Designing a minibinder against a MIP18 family-like protein

A phenylalanine set in a loop, between a proline and a cysteine, is the landmark of this site on a MIP18 family-like domain-containing protein from unclassified Chloroflexota. The surface around it is almost all loop and mixes hydrophobic side chains with charged ones.

Target sequence: MAEDTTPIVSDAEKQEKVLNALQAVLDPEIGLSVIDLDLIREVVFANEEAEVKMVLTTPFCPYGPMLINQIQSVSEQAAEMPVKVTVLPDKWEAPPWLR

Starting binder, 84 residues: SRRVAEDAFKEWKDFIADNFPGVDVSYLYDISVDDLSINDFLDIHEEVYELIKEYYPDASPDLIDRFRELSSLFFRALVNHKLQ

Predicted structure:
Amino acid sequence: MAEDTTPIVSDAEKQEKVLNALQAVLDPEIGLSVIDLDLIREVVFANEEAEVKMVLTTPFCPYGPMLINQIQSVSEQAAEMPVKVTVLPDKWEAPPWLR
Amino acid sequence: SRRVAEDAFKEWKDFIADNFPGVDVSYLYDISVDDLSINDFLDIHEEVYELIKEYYPDASPDLIDRFRELSSLFFRALVNHKLQ
């Protein structure tokens, strides 16, 4: 069996990669980064799988499923592992600079 | 622009008044988008939607979809106005 020479990446390093990649993901209604809008609440790793916990800006956005799929895809590419996206029941509040 | 946001707000309010007259939105007609925060609108939308569900539980899916669509249009217009 050929040995895998890929460097071992810590959970903290994987988290940073995921969050950095998610900077490019824009909320389709606002057109700003999901990171800047504070939509990404937690990124956790367990047993070679990641979970991204997020909120949506509004309950009426028709693009919610598309955004969730994009976050999953971008996070999987960045973390190089399967990602589950969990939408939290928490209500999003606009940040002070968008009040 | 301010005008775009005001027009979308009026359309949203008019749609509710026309289709869900049991839900009182009259107090919103004196509110300028300049005085309405994003969070204020989200709170108002939540309250209005809960009243629609309570008073109009048999509202057609098409009518509810239109309500959501107009809500999204105003939300986007309001955000763009605040970013100006």

Every structure here is predicted, and every verdict on binding is computed from those structures rather than measured.

The binder starts with its third and fourth helices against the target, both touching that phenylalanine, Phe60. Helix 3 also meets the target's Lys91 to Ala94, while helix 4 meets its Glu29, Ile30 and Leu32. Each round makes replacements in the running best, which at first is the starting binder.

Round 1. Binder Asn39 hydrogen-bonds to the backbone of target Ala94, Ser72 bonds to target Glu29, and Leu83 rests against target Leu32 and Leu98. What does N39E+S72M+L83V do? Result: Predicted affinity decreases sharply. The variant has no reliable bound pose, so its contacts cannot be read. Lost hydrogen bonds may contribute, but no single replacement can be blamed.

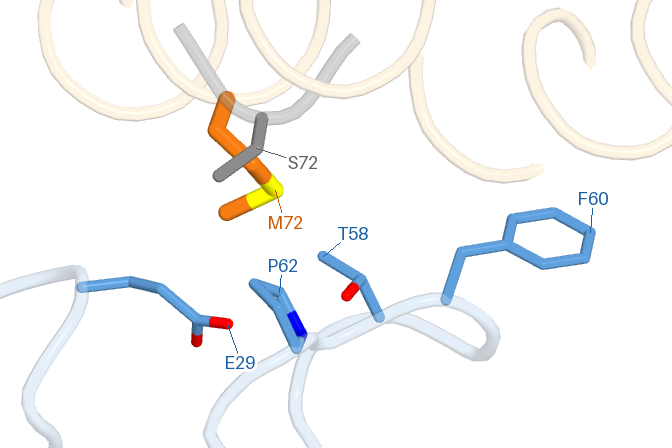
S72M beside target Glu29, Thr58, Phe60 and Pro62, with the old side chain gray, the new one orange and target residues blue. The close-ups each come from a single predicted structure, whose polar contacts are dashed; the text counts only contacts that most of the models share.

Round 2. Binder Glu46 forms a salt bridge with target Lys91, Ser71 touches target Phe60, and Phe75 spans target Glu29, Ile30, Thr58, Phe60 and Trp92. How does E46D+S71K+F75L fare? Result: The modelled interface improves, and this becomes the running best. The pose shifts: Asp46 hydrogen-bonds to target Thr58 and touches Phe60, Lys71 forms a salt bridge with target Glu29, and Leu75 sits against target Glu29 and Ile30. Binder Asn39 gains a bond to the backbone of target Trp92. The new polar pairings may outweigh the lost contacts, though the replacements cannot be credited separately.

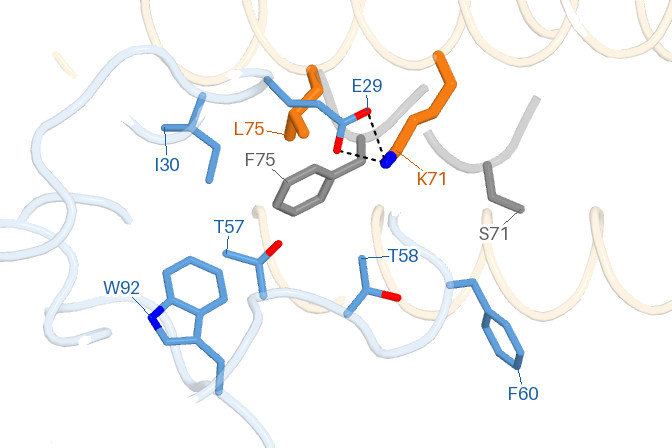
F75L and S71K with target Glu29, Ile30, Phe60 and Trp92.

Round 3. On helix 4, binder Leu75 lies against target Glu29 and Ile30. Does swapping it for its isomer, L75I, matter? Result: The replacement is predicted to weaken binding. Isoleucine has the same neighbours, so the contacts do not explain the loss. Branching closer to the backbone may fit this spot less well.

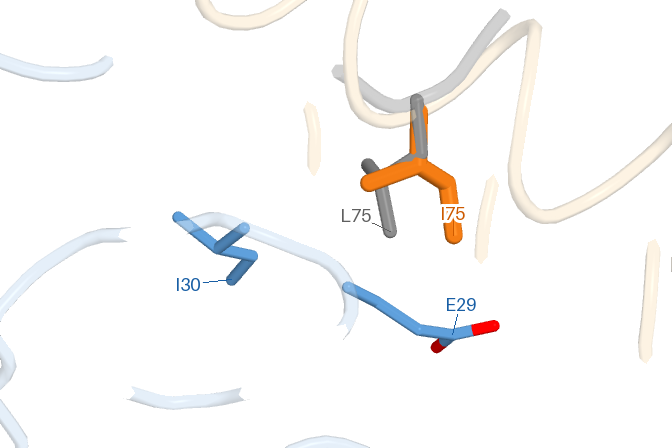
L75I next to target Glu29 and Ile30.

Round 4. Binder Asn39 bonds to the backbone of target Trp92 and Ala94, while Glu50 touches target Phe60. What follows from N39D+E50N? Result: The pair is expected to reduce affinity. Asn50 still reaches Phe60, but Asp39 loses the bond to Trp92, and binder Ser72 loses its bond to target Glu29. Aspartate's side chain cannot donate a hydrogen bond as asparagine's does, which may be part of the cost.

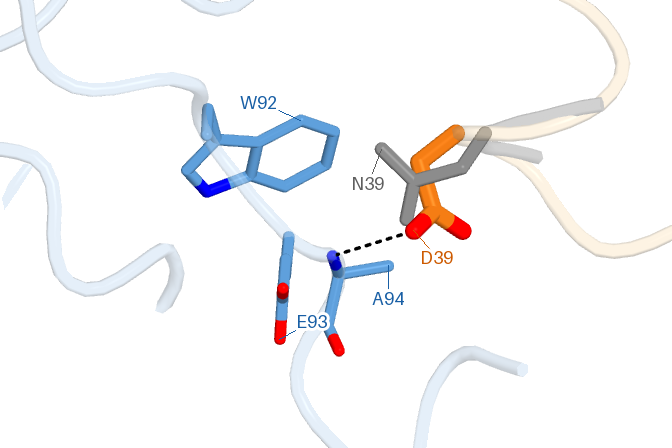
N39D alongside target Trp92, Glu93 and Ala94.

Round 5. Binder Asn39 holds the target backbone, Lys71 pairs with target Glu29, and Asn80 has no lasting partner. Where does N39M+K71S+N80Q lead? Result: The modelled interface deteriorates badly. Met39 touches target Trp92 to Ala94 without hydrogen bonds, and neither Ser71 nor Gln80 engages the target. Removing polar anchors from both helices is the likely cause.

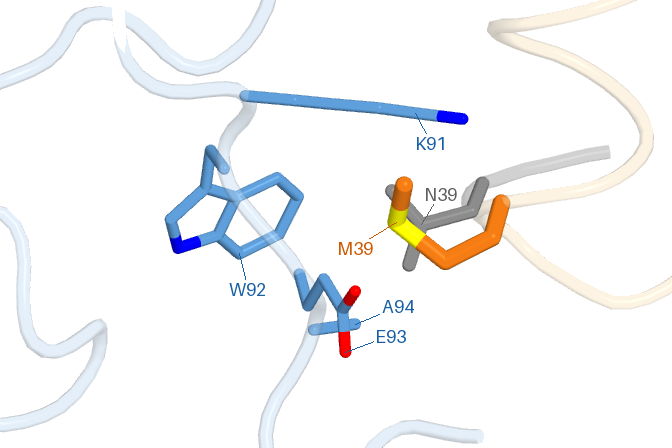
N39M with target Lys91, Trp92, Glu93 and Ala94.

Round 6. Binder Glu50 leans on target Phe60, and Lys82 on target Arg99. What happens when E50I+K82S removes both charges? Result: Predicted affinity is essentially unchanged, and the running best stays. Ile50 keeps the Phe60 contact, and Ser82 touches target Leu98. Binder Ile38 gains a backbone bond to Arg99, while Leu83 leaves target Leu32. Neither charge seems essential, although opposing effects could cancel.

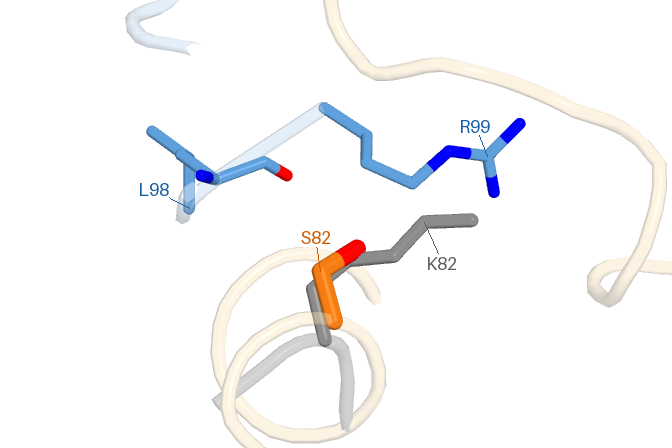
K82S near target Leu98 and Arg99.

Round 7. Binder Ser37, in the loop before helix 3, only grazes target Arg99. What comes of adding a methyl group with S37T? Result: Predicted affinity increases, and the replacement is carried forward. Thr37 itself still makes little contact, but its neighbour Ile38 gains a backbone-to-backbone hydrogen bond with Arg99. Threonine may steady the loop. The same bond appears in round 6 without a net gain, so it may not be the whole explanation.

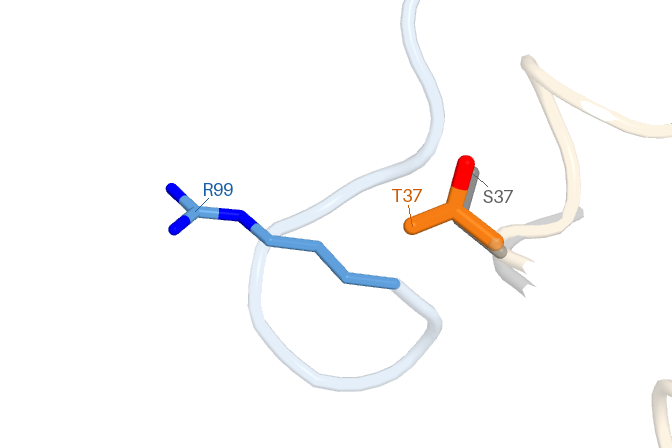
S37T beside target Arg99.

Round 8. Besides that backbone bond, binder Ile38 touches target Trp92 and Leu98. Binder Asp46 bonds to target Thr58, and Leu75 meets target Glu29 and Ile30. How does I38V+D46F+L75M compare? Result: The combination is predicted to impair binding. Val38 touches target Trp92 and Ala94 but loses Leu98 and Arg99, Phe46 meets target Phe60 without bonding to Thr58, and Met75 keeps leucine's partners. The losses on helix 3 are plausible causes.

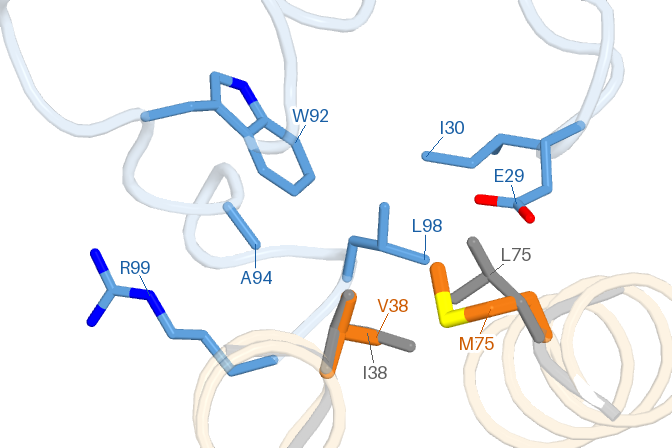
I38V and L75M among target Glu29, Ile30, Trp92, Ala94, Leu98 and Arg99.

Round 9. Binder Leu51, on helix 3, makes no consistent contact with the target. What is the effect of L51K? Result: Predicted binding stays about level, and the replacement is not kept. Lysine does not engage the target either, which probably explains the indifference.

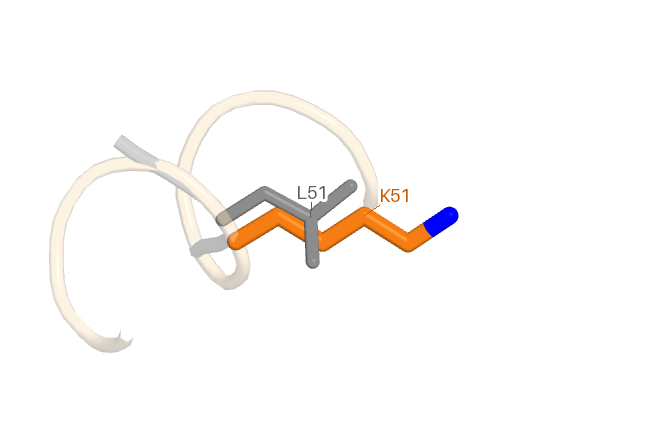
L51K, with no target residue near enough to draw.

Round 10. Binder Asp43 forms a salt bridge with target Lys91, Asp46 bonds to target Thr58, and Lys82 touches target Arg99. What does D43Y+D46M+K82E bring? Result: It is expected to reduce affinity greatly. No dependable pose emerges, leaving no contacts to inspect. One reasonable guess is that helix 3 relies on its aspartates to settle into place.

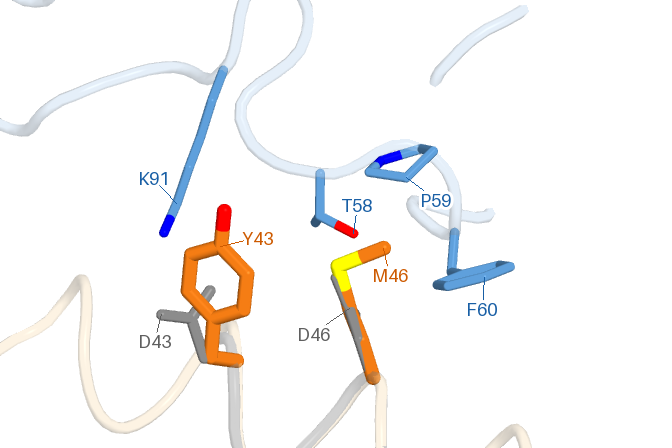
D46M and D43Y laid onto the earlier design's pose, with target Thr58, Pro59, Phe60 and Lys91.

Round 11. With binder Asp43 still paired to target Lys91, and Lys82 against target Arg99, what about D43S+K82Q? Result: Predicted affinity decreases steeply. Gln82 retains the Arg99 contact, whereas Ser43 loses touch with the target. Since round 6 tolerates the loss of Lys82, the broken salt bridge is the likelier cause.

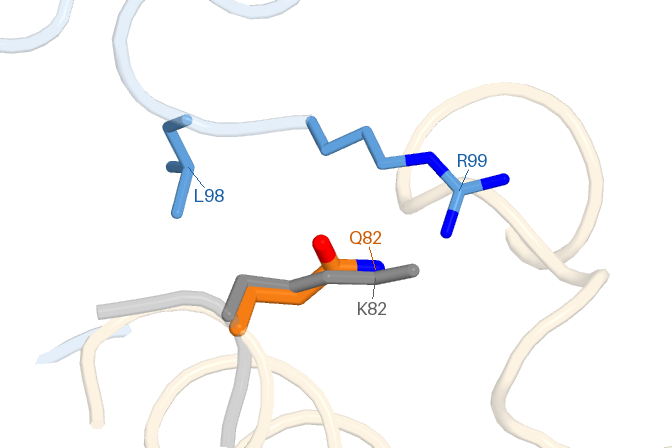
K82Q with target Leu98 and Arg99.

Round 12. Binder Lys13, on helix 1, has no regular target partner, and Arg68, on helix 4, just brushes target Pro62. How does K13I+R68F turn out? Result: The pair is predicted to strengthen binding, and both replacements enter the running best. Phe68 lies against target Phe60 and Pro62, while Ile13 stays out of contact. Aromatic rings sit well against proline and each other, so Phe68 is the more plausible contributor, though it is not tested alone.

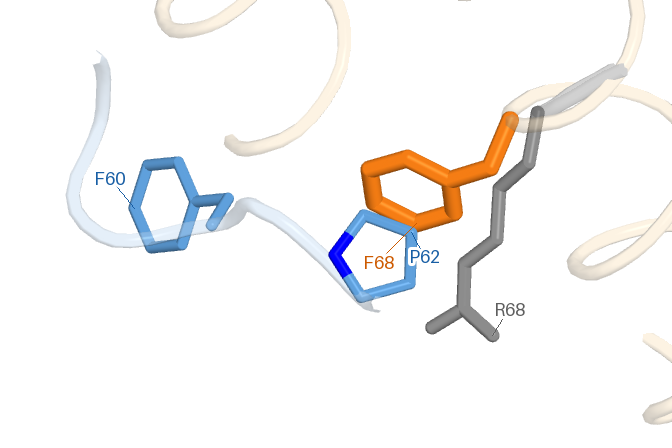
R68F beside target Phe60 and Pro62.

Round 13. Binder Asp46 engages target Thr58 and Phe60, and Leu83 now nestles among target Leu32, Trp97 and Leu98. What does D46P+L83P do? Result: The modelled interface deteriorates severely. Pro46 loses the Thr58 bond, Pro83 only skims Trp97, and binder Tyr49, Glu50 and Phe68 all part from Phe60. Proline lacks the backbone hydrogen that a helix needs, so distortion of helix 3 may spread the damage.

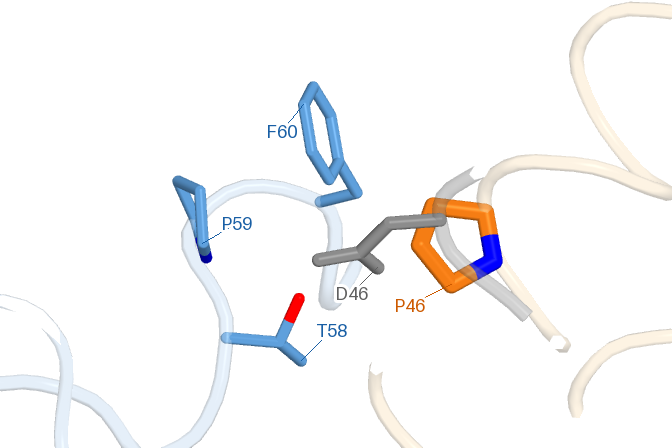
D46P with target Thr58, Pro59 and Phe60.

Round 14. Binder Leu83 meets target Leu32, Trp97 and Leu98 from the end of helix 4. How does that hydrophobic patch take L83W? Result: Predicted affinity decreases. Trp83 reaches only Trp97, and binder Ile38 loses its backbone bond to target Arg99. The indole ring is probably too bulky for leucine's place.

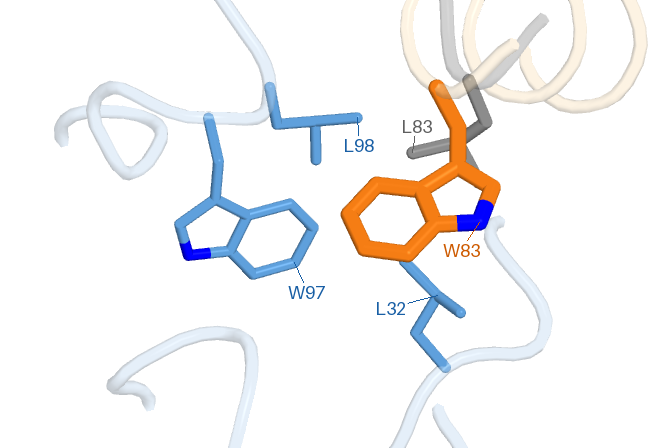
L83W near target Leu32, Trp97 and Leu98.

Round 15. Binder Ile38 contacts target Trp92, Leu98 and Arg99, while Phe68 covers target Phe60 and Pro62. What follows when I38F+F68Y enlarges both? Result: The change is predicted to impair binding substantially. Phe38 touches target Ile30 and Leu98, giving up Trp92 and the Arg99 bond. Tyr68 keeps Pro62 and bonds to the backbone of Phe60, and contacts rearrange along helix 4. The new hydrogen bonds apparently fail to repay the disturbed fit.

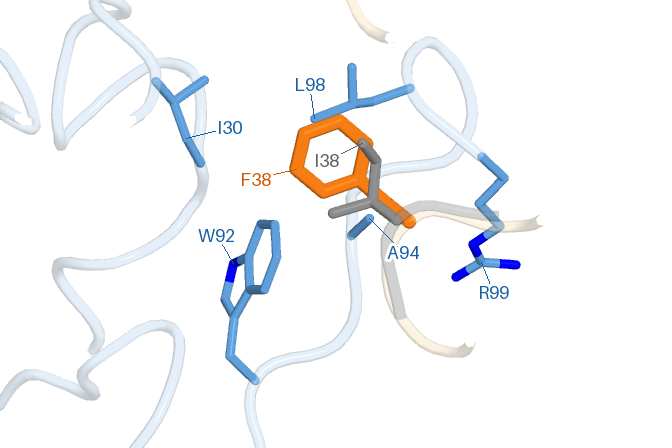
I38F among target Ile30, Trp92, Ala94, Leu98 and Arg99.

Round 16. Binder Asn39 bonds to the backbone of target Trp92 and Ala94 and touches Glu93. What does N39Y do on its own? Result: It is predicted to weaken binding greatly. Tyr39 keeps only the Glu93 contact, and binder Leu42 loses target Thr57. A small amide seems to suit this stretch of backbone, consistent with the losses in every other variant that replaces Asn39.

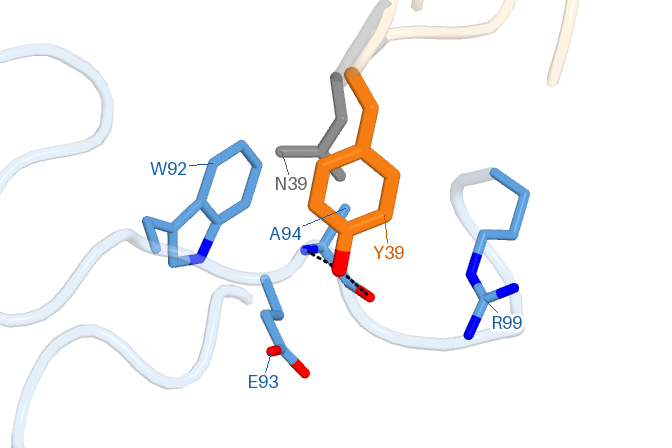
N39Y with target Trp92, Glu93, Ala94 and Arg99.

Round 17. Binder Asp46, Tyr49 and Phe68 all border target Phe60, with Asp46 also bonded to target Thr58. How does D46E+Y49P+F68V fare? Result: The modelled interface deteriorates markedly. Glu46 touches Phe60 but lacks the Thr58 bond, Pro49 disengages, and Val68 reaches only target Pro62. Binder Glu50 also loses Phe60. A proline within the helix and thinner cover around Phe60 may both contribute.

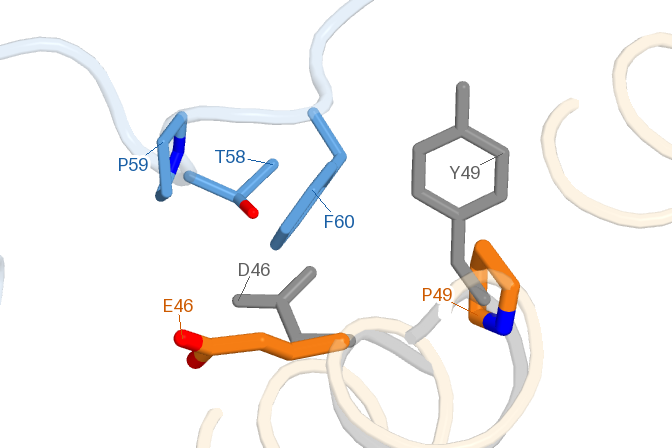
D46E and Y49P beside target Thr58, Pro59 and Phe60.

The overall best is the design from round 12, which carries K13I+S37T+E46D+R68F+S71K+F75L. Its interface is modelled with confidence, and its predicted binding is far stronger than that of the starting binder.

Final sequence: SRRVAEDAFKEWIDFIADNFPGVDVSYLYDISVDDLTINDFLDIHDEVYELIKEYYPDASPDLIDRFFELKSLFLRALVNHKLQ

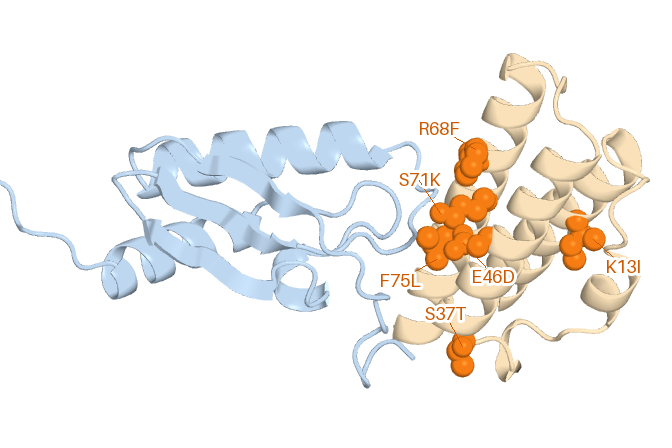
The final complex, with the target pale blue, the binder pale orange and side chains that differ from the start as orange spheres.

On binder helix 3, the predictions favor isoleucine at 38 against target Trp92 and Leu98, with threonine just before it. They favor asparagine at 39 for the backbone of target Trp92 and Ala94, and aspartates at 43 and 46 for target Lys91 and Thr58 respectively. Binder Asp46, Tyr49 and Glu50 gather around target Phe60, joined from helix 4 by phenylalanine at 68, which also covers target Pro62.

Further along helix 4, they favor lysine at 71 opposite target Glu29, leucine at 75 against target Glu29 and Ile30, and leucine at 83 among target Leu32, Trp97 and Leu98. Binder Ser72 and Arg76 add hydrogen bonds around Glu29, while positions 50, 51 and 82 appear more forgiving. The predictions argue against replacing Asn39, giving up the polar anchors, putting prolines in the contact helices, or changing the size or branching of the hydrophobic side chains at binder positions 38, 75 and 83.